# Mutation-by-mutation notes on a nanobody against a DUF952 domain-containing protein

The target is a DUF952 domain-containing protein from Bacillota; the sequence shown may be one domain of it.

Target sequence: MLILHCIKEKLYEEMREDRYFGKVLLKNNPFIHCSSIEYFWRVSPHFDNEKEKLVLLVIDTDNLDVPVKWEDLEGCGREYPHIYGLVKMEAIKNVLPYLKKEDGTWIKNEELKHIADK

Starting nanobody (VHH), numbered sequentially along the chain: DVQLVESGGGLVQAGGSLGLSCAASGTIYSVLYVGWYRQAPGKQREMVATSLSNGNTNYADSAKGRFTISRDNAKNTVYLQMNSLKPEDTAVYYCNYHLLDSNLIFNNYWGQGTQVTVSS

A model of the two together, with the target as the first chain:
């Protein structure tokens, strides 16, 4: 199953030389926040005002060697995937640019449009 | 870049009341949830109360009916009003924020803790 993680491009570049991704993300949290492709449009407003370049990591959960838990920590009635450990670099199947309109809102990548928003 | 400061702890007689506060400072983009946890000597840290972004609250059974969590989002401050205190409530109380920080990373932030001691 493919899931998404949004991160600053600079921060991703600092970690991509490692065999595993996410050390800085796990420093103060036991898991890495992700989204299903269907729900990412609900997550994207967190990034509307960010001026630095962002990327979307496309992660295949079948290639992870750590647990993924689907949890509703916000109490919103929706579960989001949480990766409880470091991500093998080979589980990152694609690194997409985070595309924005002039107003800062996310433009869904062509690579993701075959999966409808929910 | 995010710091939490708990205050309001102290010594109180059984049956008394105490109010805790926890102020978050730094660059905060979003707060997903906040909570209070406690740890008595020789025990594991346990949840006392949480407040979710939708306004819902959850309480440990030991706290229900006696403790009330509230928050002031404008000040990034969470409160725990503790009433009908018992010696068993003696612990270090920690606030916890799960938030989006200036690096756009969702992280848990913990305070240093405030001691609550309830004498019989």
């Amino acid at each position: 199953m493919l899931i998404l993680h949004c991160i600053k491009e600079k921060l991703y570049e600092e970690m991509r030389e490692d065999r595993y991704f996410g050390k800085v993300l796990l420093k103060n949290n036991p898991f890495i926040h992700c989204s299903s492709i269907e729900y990412f449009w609900r997550v994207s407003p967190h990034f509307d005002n960010e001026k630095e370049k962002l990327v979307l990591l496309v992660i295949d959960t079948d290639n992870l060697d750590v647990p993924v838990k689907w949890e509703d920590l916000e109490g919103c009635g929706r579960e989001y995937p949480h990766i409880y450990g470091l991500v093998k670099m080979e589980a990152i199947k694609n690194v997409l640019p985070y595309l924005k309109k002039e107003d800062g809102t996310w433009i869904k990548n062509e690579e993701l449009k075959h999966i409808a928003d929910k | 870049d995010v710091q939490l400061v708990e205050s309001g702890g102290g010594l109180v007689q059984a049956g008394g009341s105490l109010g805790l506060s926890c102020a978050a400072s730094g660059t905060i983009y979003s707060v997903l949830y906040v909570g209070w946890y406690r740890q008595a000597p020789g025990k594991q840290r346990e949840m006392v109360a949480t407040s979710l972004s939708n306004g819902n609250t959850n309480y440990a059974d030991s706290a229900k009916g006696r403790f009330t969590i509230s928050r002031d989002n404008a000040k990034n401050t969470v409160y725990l009003q503790m009433n009908s205190l018992k010696p068993e409530d003696t612990a270090v109380y920690y606030c916890n924020y799960h938030l989006l920080d200036s690096n756009l990373i969702f992280n848990n932030y913990w305070g240093q803790g405030t001691q609550v001691t309830v004498s019989s």

Everything below, structures and binding effects alike, comes from computation; nothing here has been measured.

1. The first mutant carries Leu32Asn, in CDR1 of the binder. It strongly underperforms the starting design in silico, so the starting design remains the current lead. In that design, Leu32 rests against the target's Glu74. With Asn32 in its place, the model no longer settles on a reliable binding arrangement, so there are no new contacts to compare. A likely reason is that asparagine gives up the greasy surface leucine offers, but without a dependable structure that stays tentative.

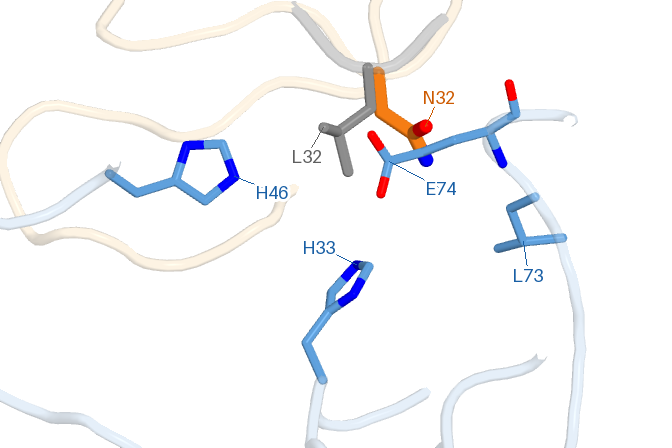
Close-up of Leu32Asn laid onto the earlier design's pose, with the old side chain in gray, the new one in orange and the target's His33, His46, Leu73 and Glu74 in blue. Each close-up shows one of several predicted models, with close polar atoms joined by dashes; the discussion ignores those that don't recur across predictions.

2. The next mutant combines Phe106Arg and Asn107Ser, neighbors in CDR3. Its predicted binding is about the same as the starting design's, which stays the current lead. Phe106 lies against His33 and His46 of the target, while Asn107 sits against the target's Asn28. Arg106 keeps the His33 contact but loses His46, and Ser107 is left only at the fringe of Asn28. The whole binder also shifts: Leu32 moves from Glu74 to His46, Tyr33 reaches Glu74, and the side chain of Tyr37 hydrogen-bonds to the backbone of Leu73. Meanwhile, Ser30 and Asn54 lose their hydrogen bonds to His46 and to the backbone of Gly75. The new contacts may offset the lost ones, though the two mutations cannot be judged separately.

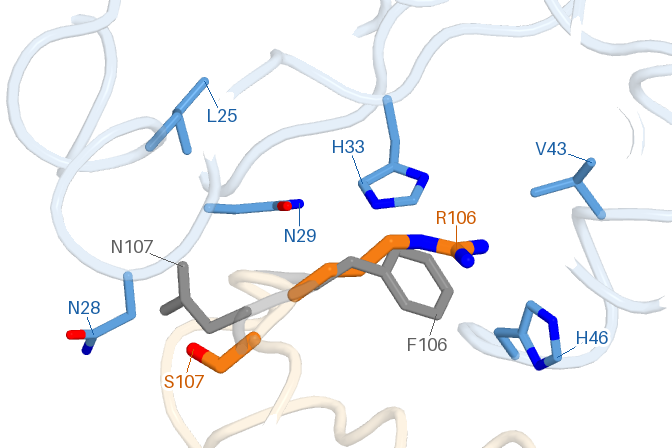
Close-up of Phe106Arg and Asn107Ser with the target's Leu25, Asn28, Asn29, His33, Val43 and His46.

3. Asn108Thr changes a CDR3 residue near the target's Asn28 and Asn29. The predicted effect is close to nil, and the current lead does not change. Asn108 shares a backbone-to-backbone hydrogen bond with Asn28, and its side chain bonds to Asn29. Thr108 keeps the first bond, now reaches Asn29 through its own backbone, and also rests against that residue. Elsewhere, Leu32 again moves from Glu74 to His46 and Tyr33 touches Glu74, while the bonds made by Ser30 and Asn54 disappear. Threonine is small and polar like asparagine, which probably explains why it is tolerated here.

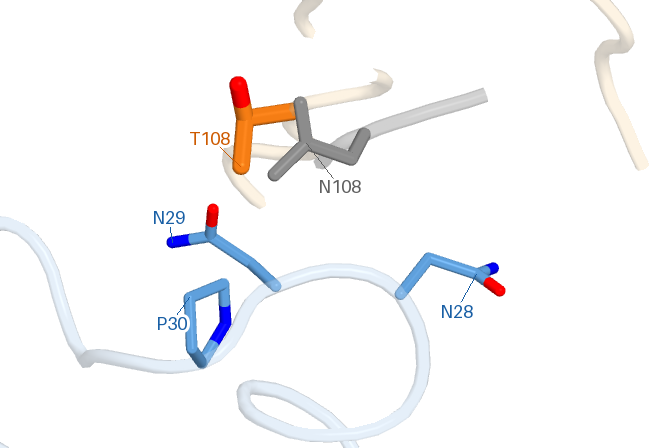
Close-up of Asn108Thr with the target's Asn28, Asn29 and Pro30.

4. Ser53Leu puts a larger, greasy side chain in CDR2. This mutant performs on a par with the starting design in silico, so the current lead stands. Ser53 is only marginally near the target's Glu74, and Leu53 gets no closer. The one other recorded change is that Phe106 loses its contact with His46. The likely reading is that extra nonpolar surface brings little when it has no real partner, and the acidic Glu74 is not a natural one.

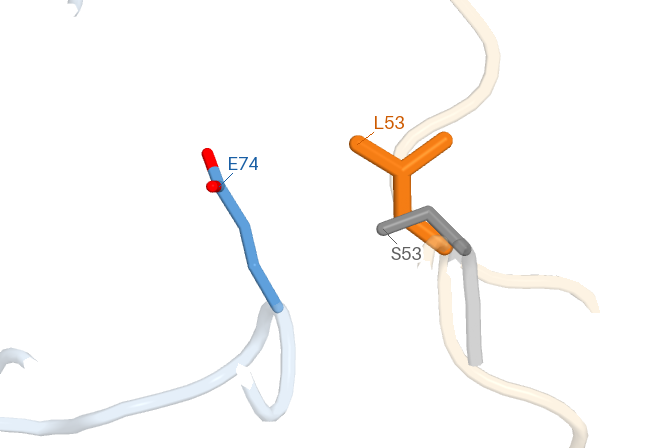
Close-up of Ser53Leu with the target's Glu74.

5. Leu104Gly strips the side chain from a CDR3 position. The mutation is predicted to weaken binding, and the starting design is kept. Leu104 covers Lys8, Phe47 and Glu50 of the target. Gly104 leaves only a faint approach to Lys8 and Phe47, and nothing at Glu50. Asn108 also loses its backbone-to-backbone hydrogen bond with Asn28, and Asn54 its bond to the backbone of Gly75. New contacts from Leu32 to His46, Tyr33 to Glu74 and Asn108 to Asn29 do not make up the difference. Glycine has no side chain with which to cover nonpolar surface, which is probably the main cost.

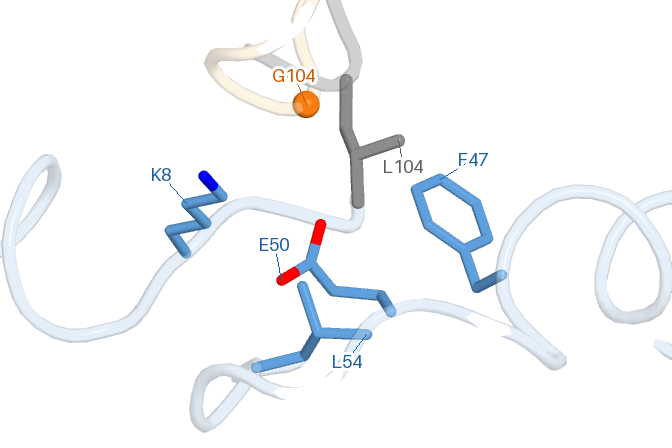
Close-up of Leu104Gly with the target's Lys8, Phe47, Glu50 and Leu54.

6. Asn108Gln returns to the CDR3 position tried above as threonine. This mutant outperforms the starting design in silico and becomes the current lead. Gln108 keeps both hydrogen bonds that Asn108 makes, the backbone pair with Asn28 and the side-chain bond to Asn29, and adds contact with Asn29 and Pro30. The pose shifts as well. Leu32 now sits against His46, Tyr33 against Glu74, and the side chain of Thr50 bonds to the backbone of Glu74, while the bonds from Ser30 and Asn54 are lost. The Leu32 and Tyr33 moves also appear in the threonine mutant, which gains nothing, so they do not explain the result alone. Glutamine's extra length, which lets it keep the amide and still reach Pro30, is a plausible cause.

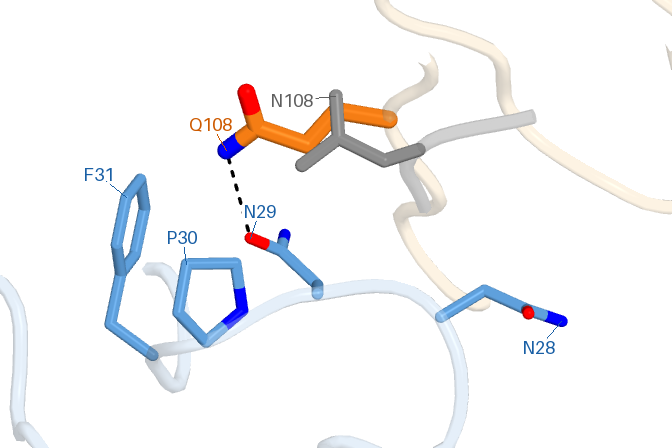
Close-up of Asn108Gln with the target's Asn28, Asn29, Pro30 and Phe31.

7. Asn58Tyr, built on the Gln108 design, changes a CDR2 residue. Predicted binding is stronger again, and this mutant becomes the current lead. Asn58 bonds through its side chain to the backbone of the target's Glu74 and touches Gly75. Tyr58 gives up that hydrogen bond but lies against both Gly75 and Cys76. The gain probably comes from the larger aromatic surface, which appears to be worth more here than the single polar bond.

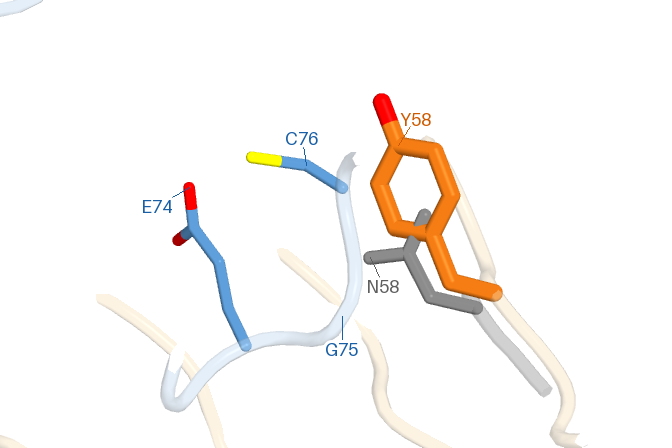
Close-up of Asn58Tyr with the target's Glu74, Gly75 and Cys76.

8. Tyr33Asp places a negative charge in CDR1. The predicted effect is roughly neutral, and the current lead is retained. Tyr33 lies against Leu73 and Glu74 of the target. Asp33 loses that contact and sits close to Glu74, which carries the same charge. Tyr109 also lets go of Asn28. On the other side of the ledger, Met47 now touches Glu74 and His98 hydrogen-bonds to it. Those two gains may compensate for the poorly matched charge.

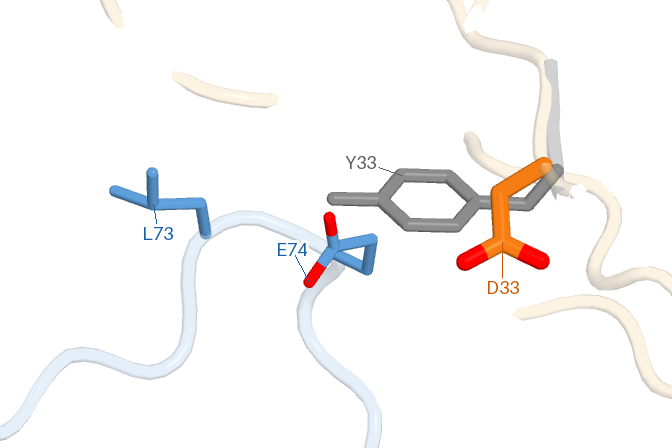
Close-up of Tyr33Asp with the target's Leu73 and Glu74.

9. Leu100Asn swaps a greasy CDR3 side chain for a polar one. It is predicted to diminish binding, so the current lead carries on. Leu100 rests against His46 of the target, whereas Asn100 has no lasting contact with any target residue. No other contact change is recorded. The loss of nonpolar surface against the His46 ring is the likely reason.

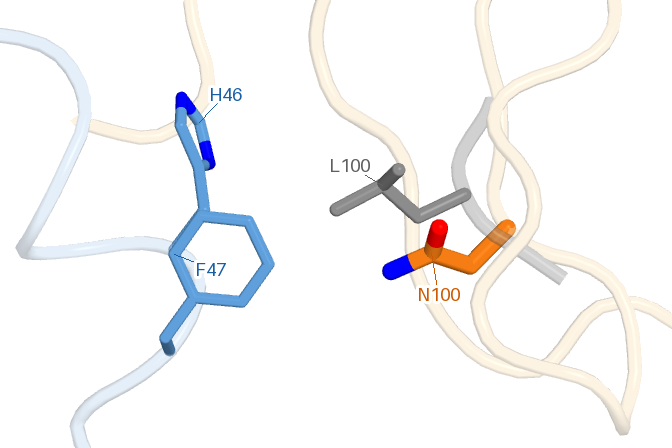
Close-up of Leu100Asn with the target's His46 and Phe47.

10. Tyr58Leu tests the CDR2 position that now holds tyrosine. The mutant underperforms the current lead in silico, and Tyr58 is kept. Leu58 still touches Gly75 but no longer reaches Cys76. Nearby, Thr50 loses both its contact with Glu74 and its hydrogen bond to that residue's backbone, and Tyr37 loses its bond to the backbone of Leu73. A new bond from the side chain of Tyr29 to the backbone of Glu50 does not compensate. Leucine is nonpolar but smaller than tyrosine and not aromatic, so size or aromatic character probably matters here, not greasiness alone.

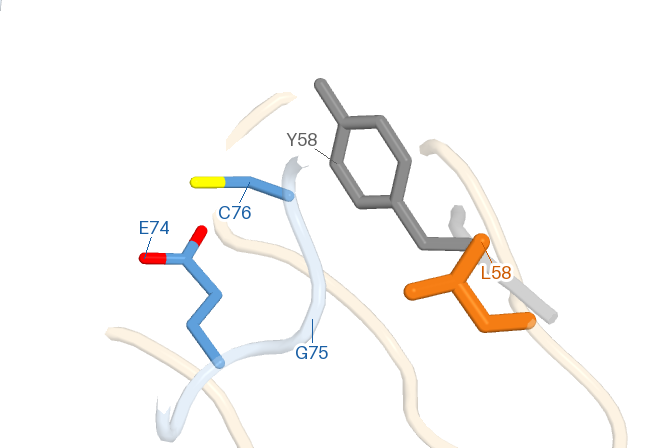
Close-up of Tyr58Leu with the target's Glu74, Gly75 and Cys76.

11. This mutant pairs Leu52Lys in CDR2 with Gln108Asn in CDR3, the second restoring the starting residue. The predicted effect is strongly negative, and the current lead is unchanged. Leu52 lies against Glu74; Lys52 touches both Leu73 and Glu74 and hydrogen-bonds to the backbone of Leu73. Asn108 keeps the bonds to Asn28 and Asn29 but loses Pro30. The pose shifts too: Leu32 goes back from His46 to Glu74, Tyr33 loses Glu74, and Tyr37 loses its bond to the backbone of Leu73, although Ser30 and His98 pick up bonds to His46 and His33. Lysine's charge is opposite to that of Glu74, so the poor result is not what simple charge matching would suggest. The contacts do not settle how much each mutation contributes.

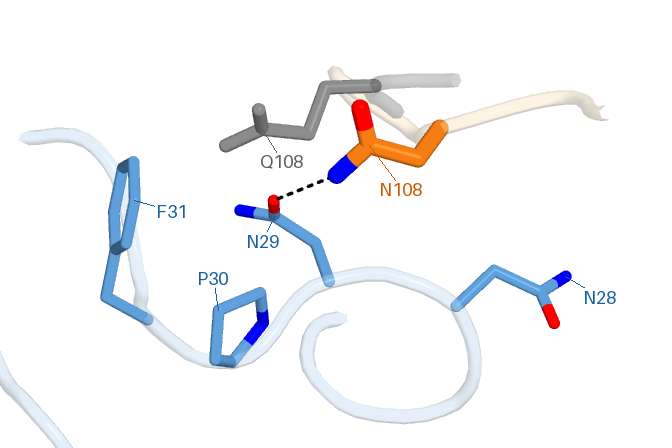
Close-up of Gln108Asn, from the mutant that also carries Leu52Lys, with the target's Asn28, Asn29, Pro30 and Phe31.

12. Leu32Asn appears again, this time on the current lead, where Leu32 faces His46 and not Glu74. Predicted binding is weaker, and Leu32 stays. The pose is readable this time: Asn32 still touches His46 and even hydrogen-bonds to it, and His98 gains contact with His33. Gln108, however, loses its bond to Asn29. The inference is that a polar side chain suits this spot less well than a nonpolar one, even when it finds a hydrogen bond.

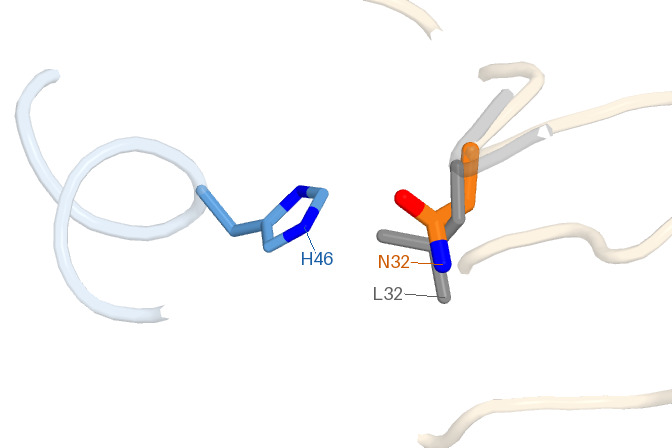
Close-up of Leu32Asn in the current lead with the target's His46.

13. Asn103Trp brings a very large aromatic side chain into CDR3. It is predicted to weaken binding severely, leaving the current lead in place. Asn103 sits at the margin of the interface, only just within reach of Lys8 and Leu11 of the target. With Trp103, the model finds no arrangement it can trust, so the new contacts are unknown. Tryptophan's bulk may be too much for this part of the loop, though the contacts cannot confirm it.

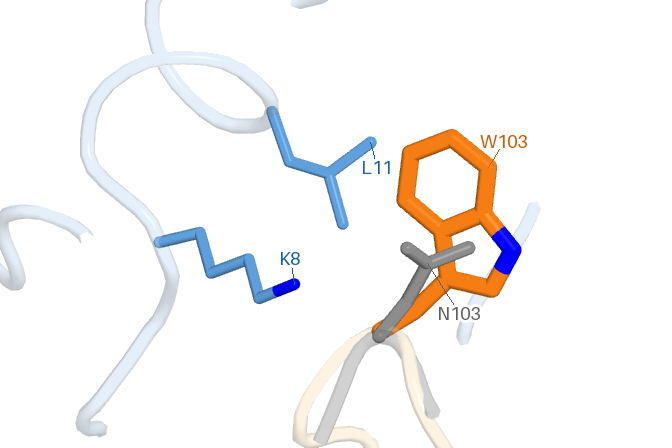
Close-up of Asn103Trp with the target's Lys8 and Leu11.

14. Tyr109Leu removes an aromatic residue at the end of CDR3. In silico the mutant falls short of the current lead, which is kept. Tyr109 lies against the target's Asn28, and Leu109 has no stable contact with the target. Two hydrogen bonds appear elsewhere, from the side chain of Tyr29 to the backbone of Glu50 and from Ser30 to His46, without rescuing the prediction. The lost Asn28 contact is not a full explanation, because the Tyr33Asp mutant loses it too and stays level.

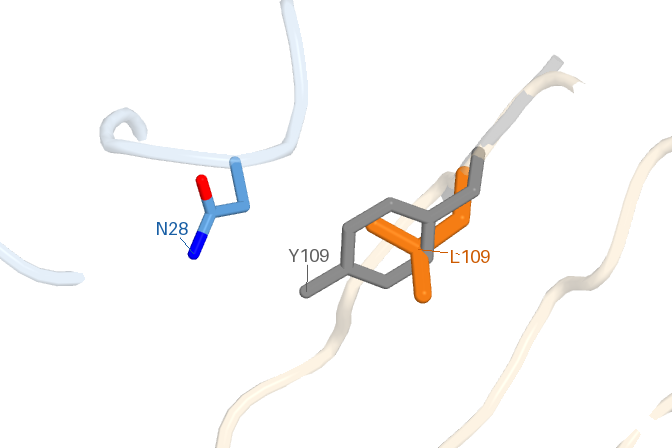
Close-up of Tyr109Leu with the target's Asn28.

15. Ser102Asp adds a negative charge in CDR3. There is no meaningful predicted change, and the current lead holds. Residue 102 hydrogen-bonds to the target's Lys8 through its own backbone, and that bond is present before and after. The only other difference is that Gln108 touches Asn29. Since the bond does not use the side chain, it is reasonable that changing the side chain matters little; no added contact between Asp102 and Lys8 is seen.

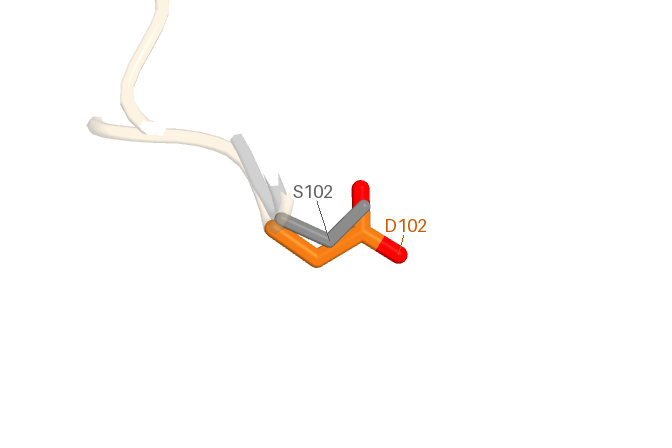
Close-up of Ser102Asp, with no target residue close enough to be drawn.

16. Tyr33Ile in CDR1 and Thr50His in CDR2 are made together. The pair is predicted to diminish binding, and the current lead remains. Ile33 keeps contact with Glu74 but loses Leu73. Thr50 touches Glu74 and bonds to its backbone, whereas His50 only grazes Leu73 and Glu74. Tyr37 also loses its bond to the backbone of Leu73, and Tyr109 its contact with Asn28. The loss of Thr50's hydrogen bond may contribute, but no mutant here separates the two mutations.

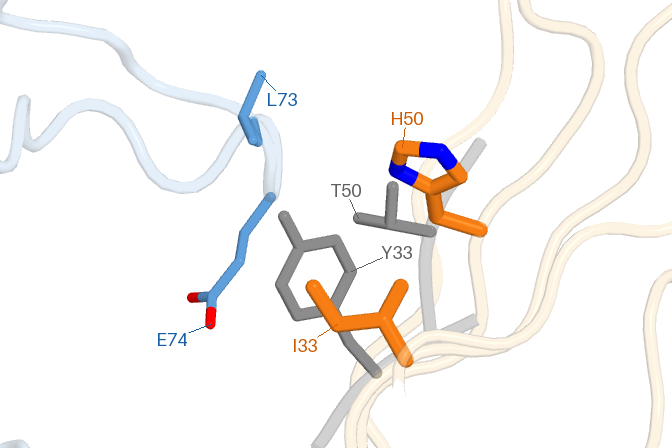
Close-up of Tyr33Ile and Thr50His with the target's Leu73 and Glu74.

17. Ile105Lys and Tyr109Ser change two CDR3 residues at once. This mutant underperforms in silico, and the current lead is not replaced. Ile105 sits among Leu11, Val24 and Leu25 of the target, and Lys105 still touches all three. Ser109 loses the contact with Asn28, and Asn107 loses its hydrogen bond to that same residue. A charged lysine is a poor match for three nonpolar side chains, which may explain part of the drop. Tyr109Leu alone is also predicted to weaken binding, so the change at 109 may share the blame.

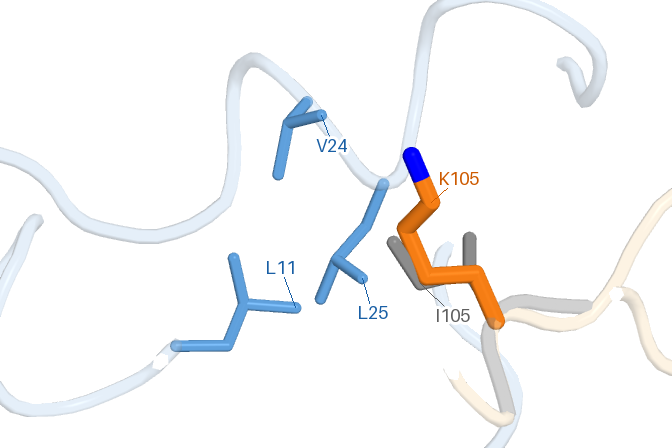
Close-up of Ile105Lys, from the mutant that also carries Tyr109Ser, with the target's Leu11, Val24 and Leu25.

18. Leu52Asn in CDR2 is combined with Phe106Tyr in CDR3. The predicted effect is positive, and this mutant becomes the current lead. Leu52 merely rests against Glu74, while Asn52 hydrogen-bonds to it. Phe106 touches Asn29, Phe31 and His33; Tyr106 keeps only His33. Tyr58 adds contact with Glu74, and Tyr109 drops Asn28. A polar side chain facing an acidic one is a sensible source of the gain, but the two mutations are never tested apart, so the credit remains shared.

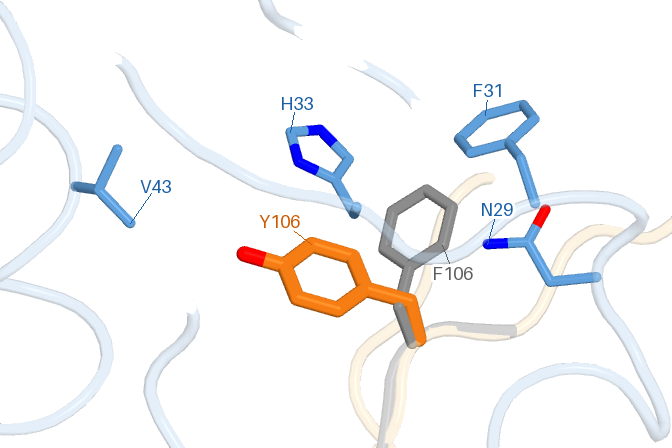
Close-up of Phe106Tyr, from the mutant that also carries Leu52Asn, with the target's Asn29, Phe31, His33 and Val43.

The overall best is this last lead, which carries Leu52Asn, Asn58Tyr, Phe106Tyr and Asn108Gln. It is predicted to bind far better than the starting design, with a confidently modelled interface.

Final design: DVQLVESGGGLVQAGGSLGLSCAASGTIYSVLYVGWYRQAPGKQREMVATSNSNGNTYYADSAKGRFTISRDNAKNTVYLQMNSLKPEDTAVYYCNYHLLDSNLIYNQYWGQGTQVTVSS

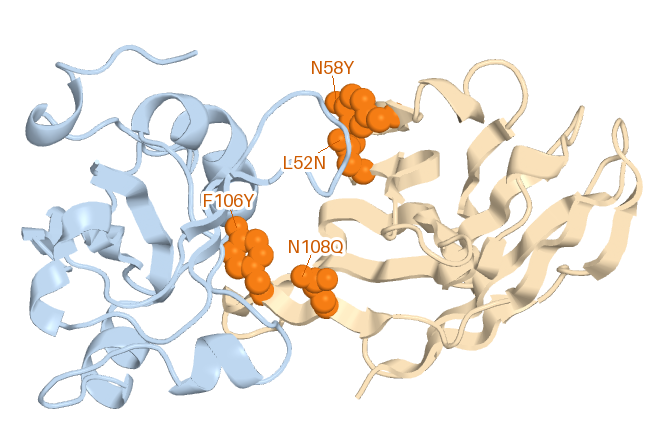
The whole final complex, with the target in pale blue, the binder in pale orange and the side chains that differ from the start as orange spheres.

What does this target want from a binder? The predictions favor nonpolar CDR side chains over its helical surface. Leu32 and Leu100 belong against His46, and Leu104 over Lys8, Phe47 and Glu50; each loses ground when cut back or made polar. Ile105 fits beside Leu11 and Leu25, and a lysine there looks unwise, though it is tested only alongside a change at 109.

Around Glu74, Gly75 and Cys76, they favor a large aromatic residue at 58, where tyrosine does better than either asparagine or leucine. Asparagine at 52 appears to suit Glu74, with the caveat that it arrives together with Phe106Tyr. Lysine at 52 looks like one to avoid, but it too is tested only in a pair. Thr50 is worth keeping for its bond to the backbone of Glu74, again on paired evidence.

Along the Asn28 to Pro30 loop, glutamine at 108 is favored: long enough to touch Pro30 in the mutant that introduces it, and able to hydrogen-bond to Asn29. Threonine only matches asparagine there. Tyr109 is also best left alone, even though its contact with Asn28 is absent from the final design and the reason for its value is unclear.

Some positions look forgiving. Ser53Leu, Ser102Asp and Tyr33Asp change little, so they offer room for other goals but no predicted gain. Asn103 is different: it contributes little contact, yet tryptophan there is strongly disfavored. A position at the edge of the interface is not automatically a safe place for bulk.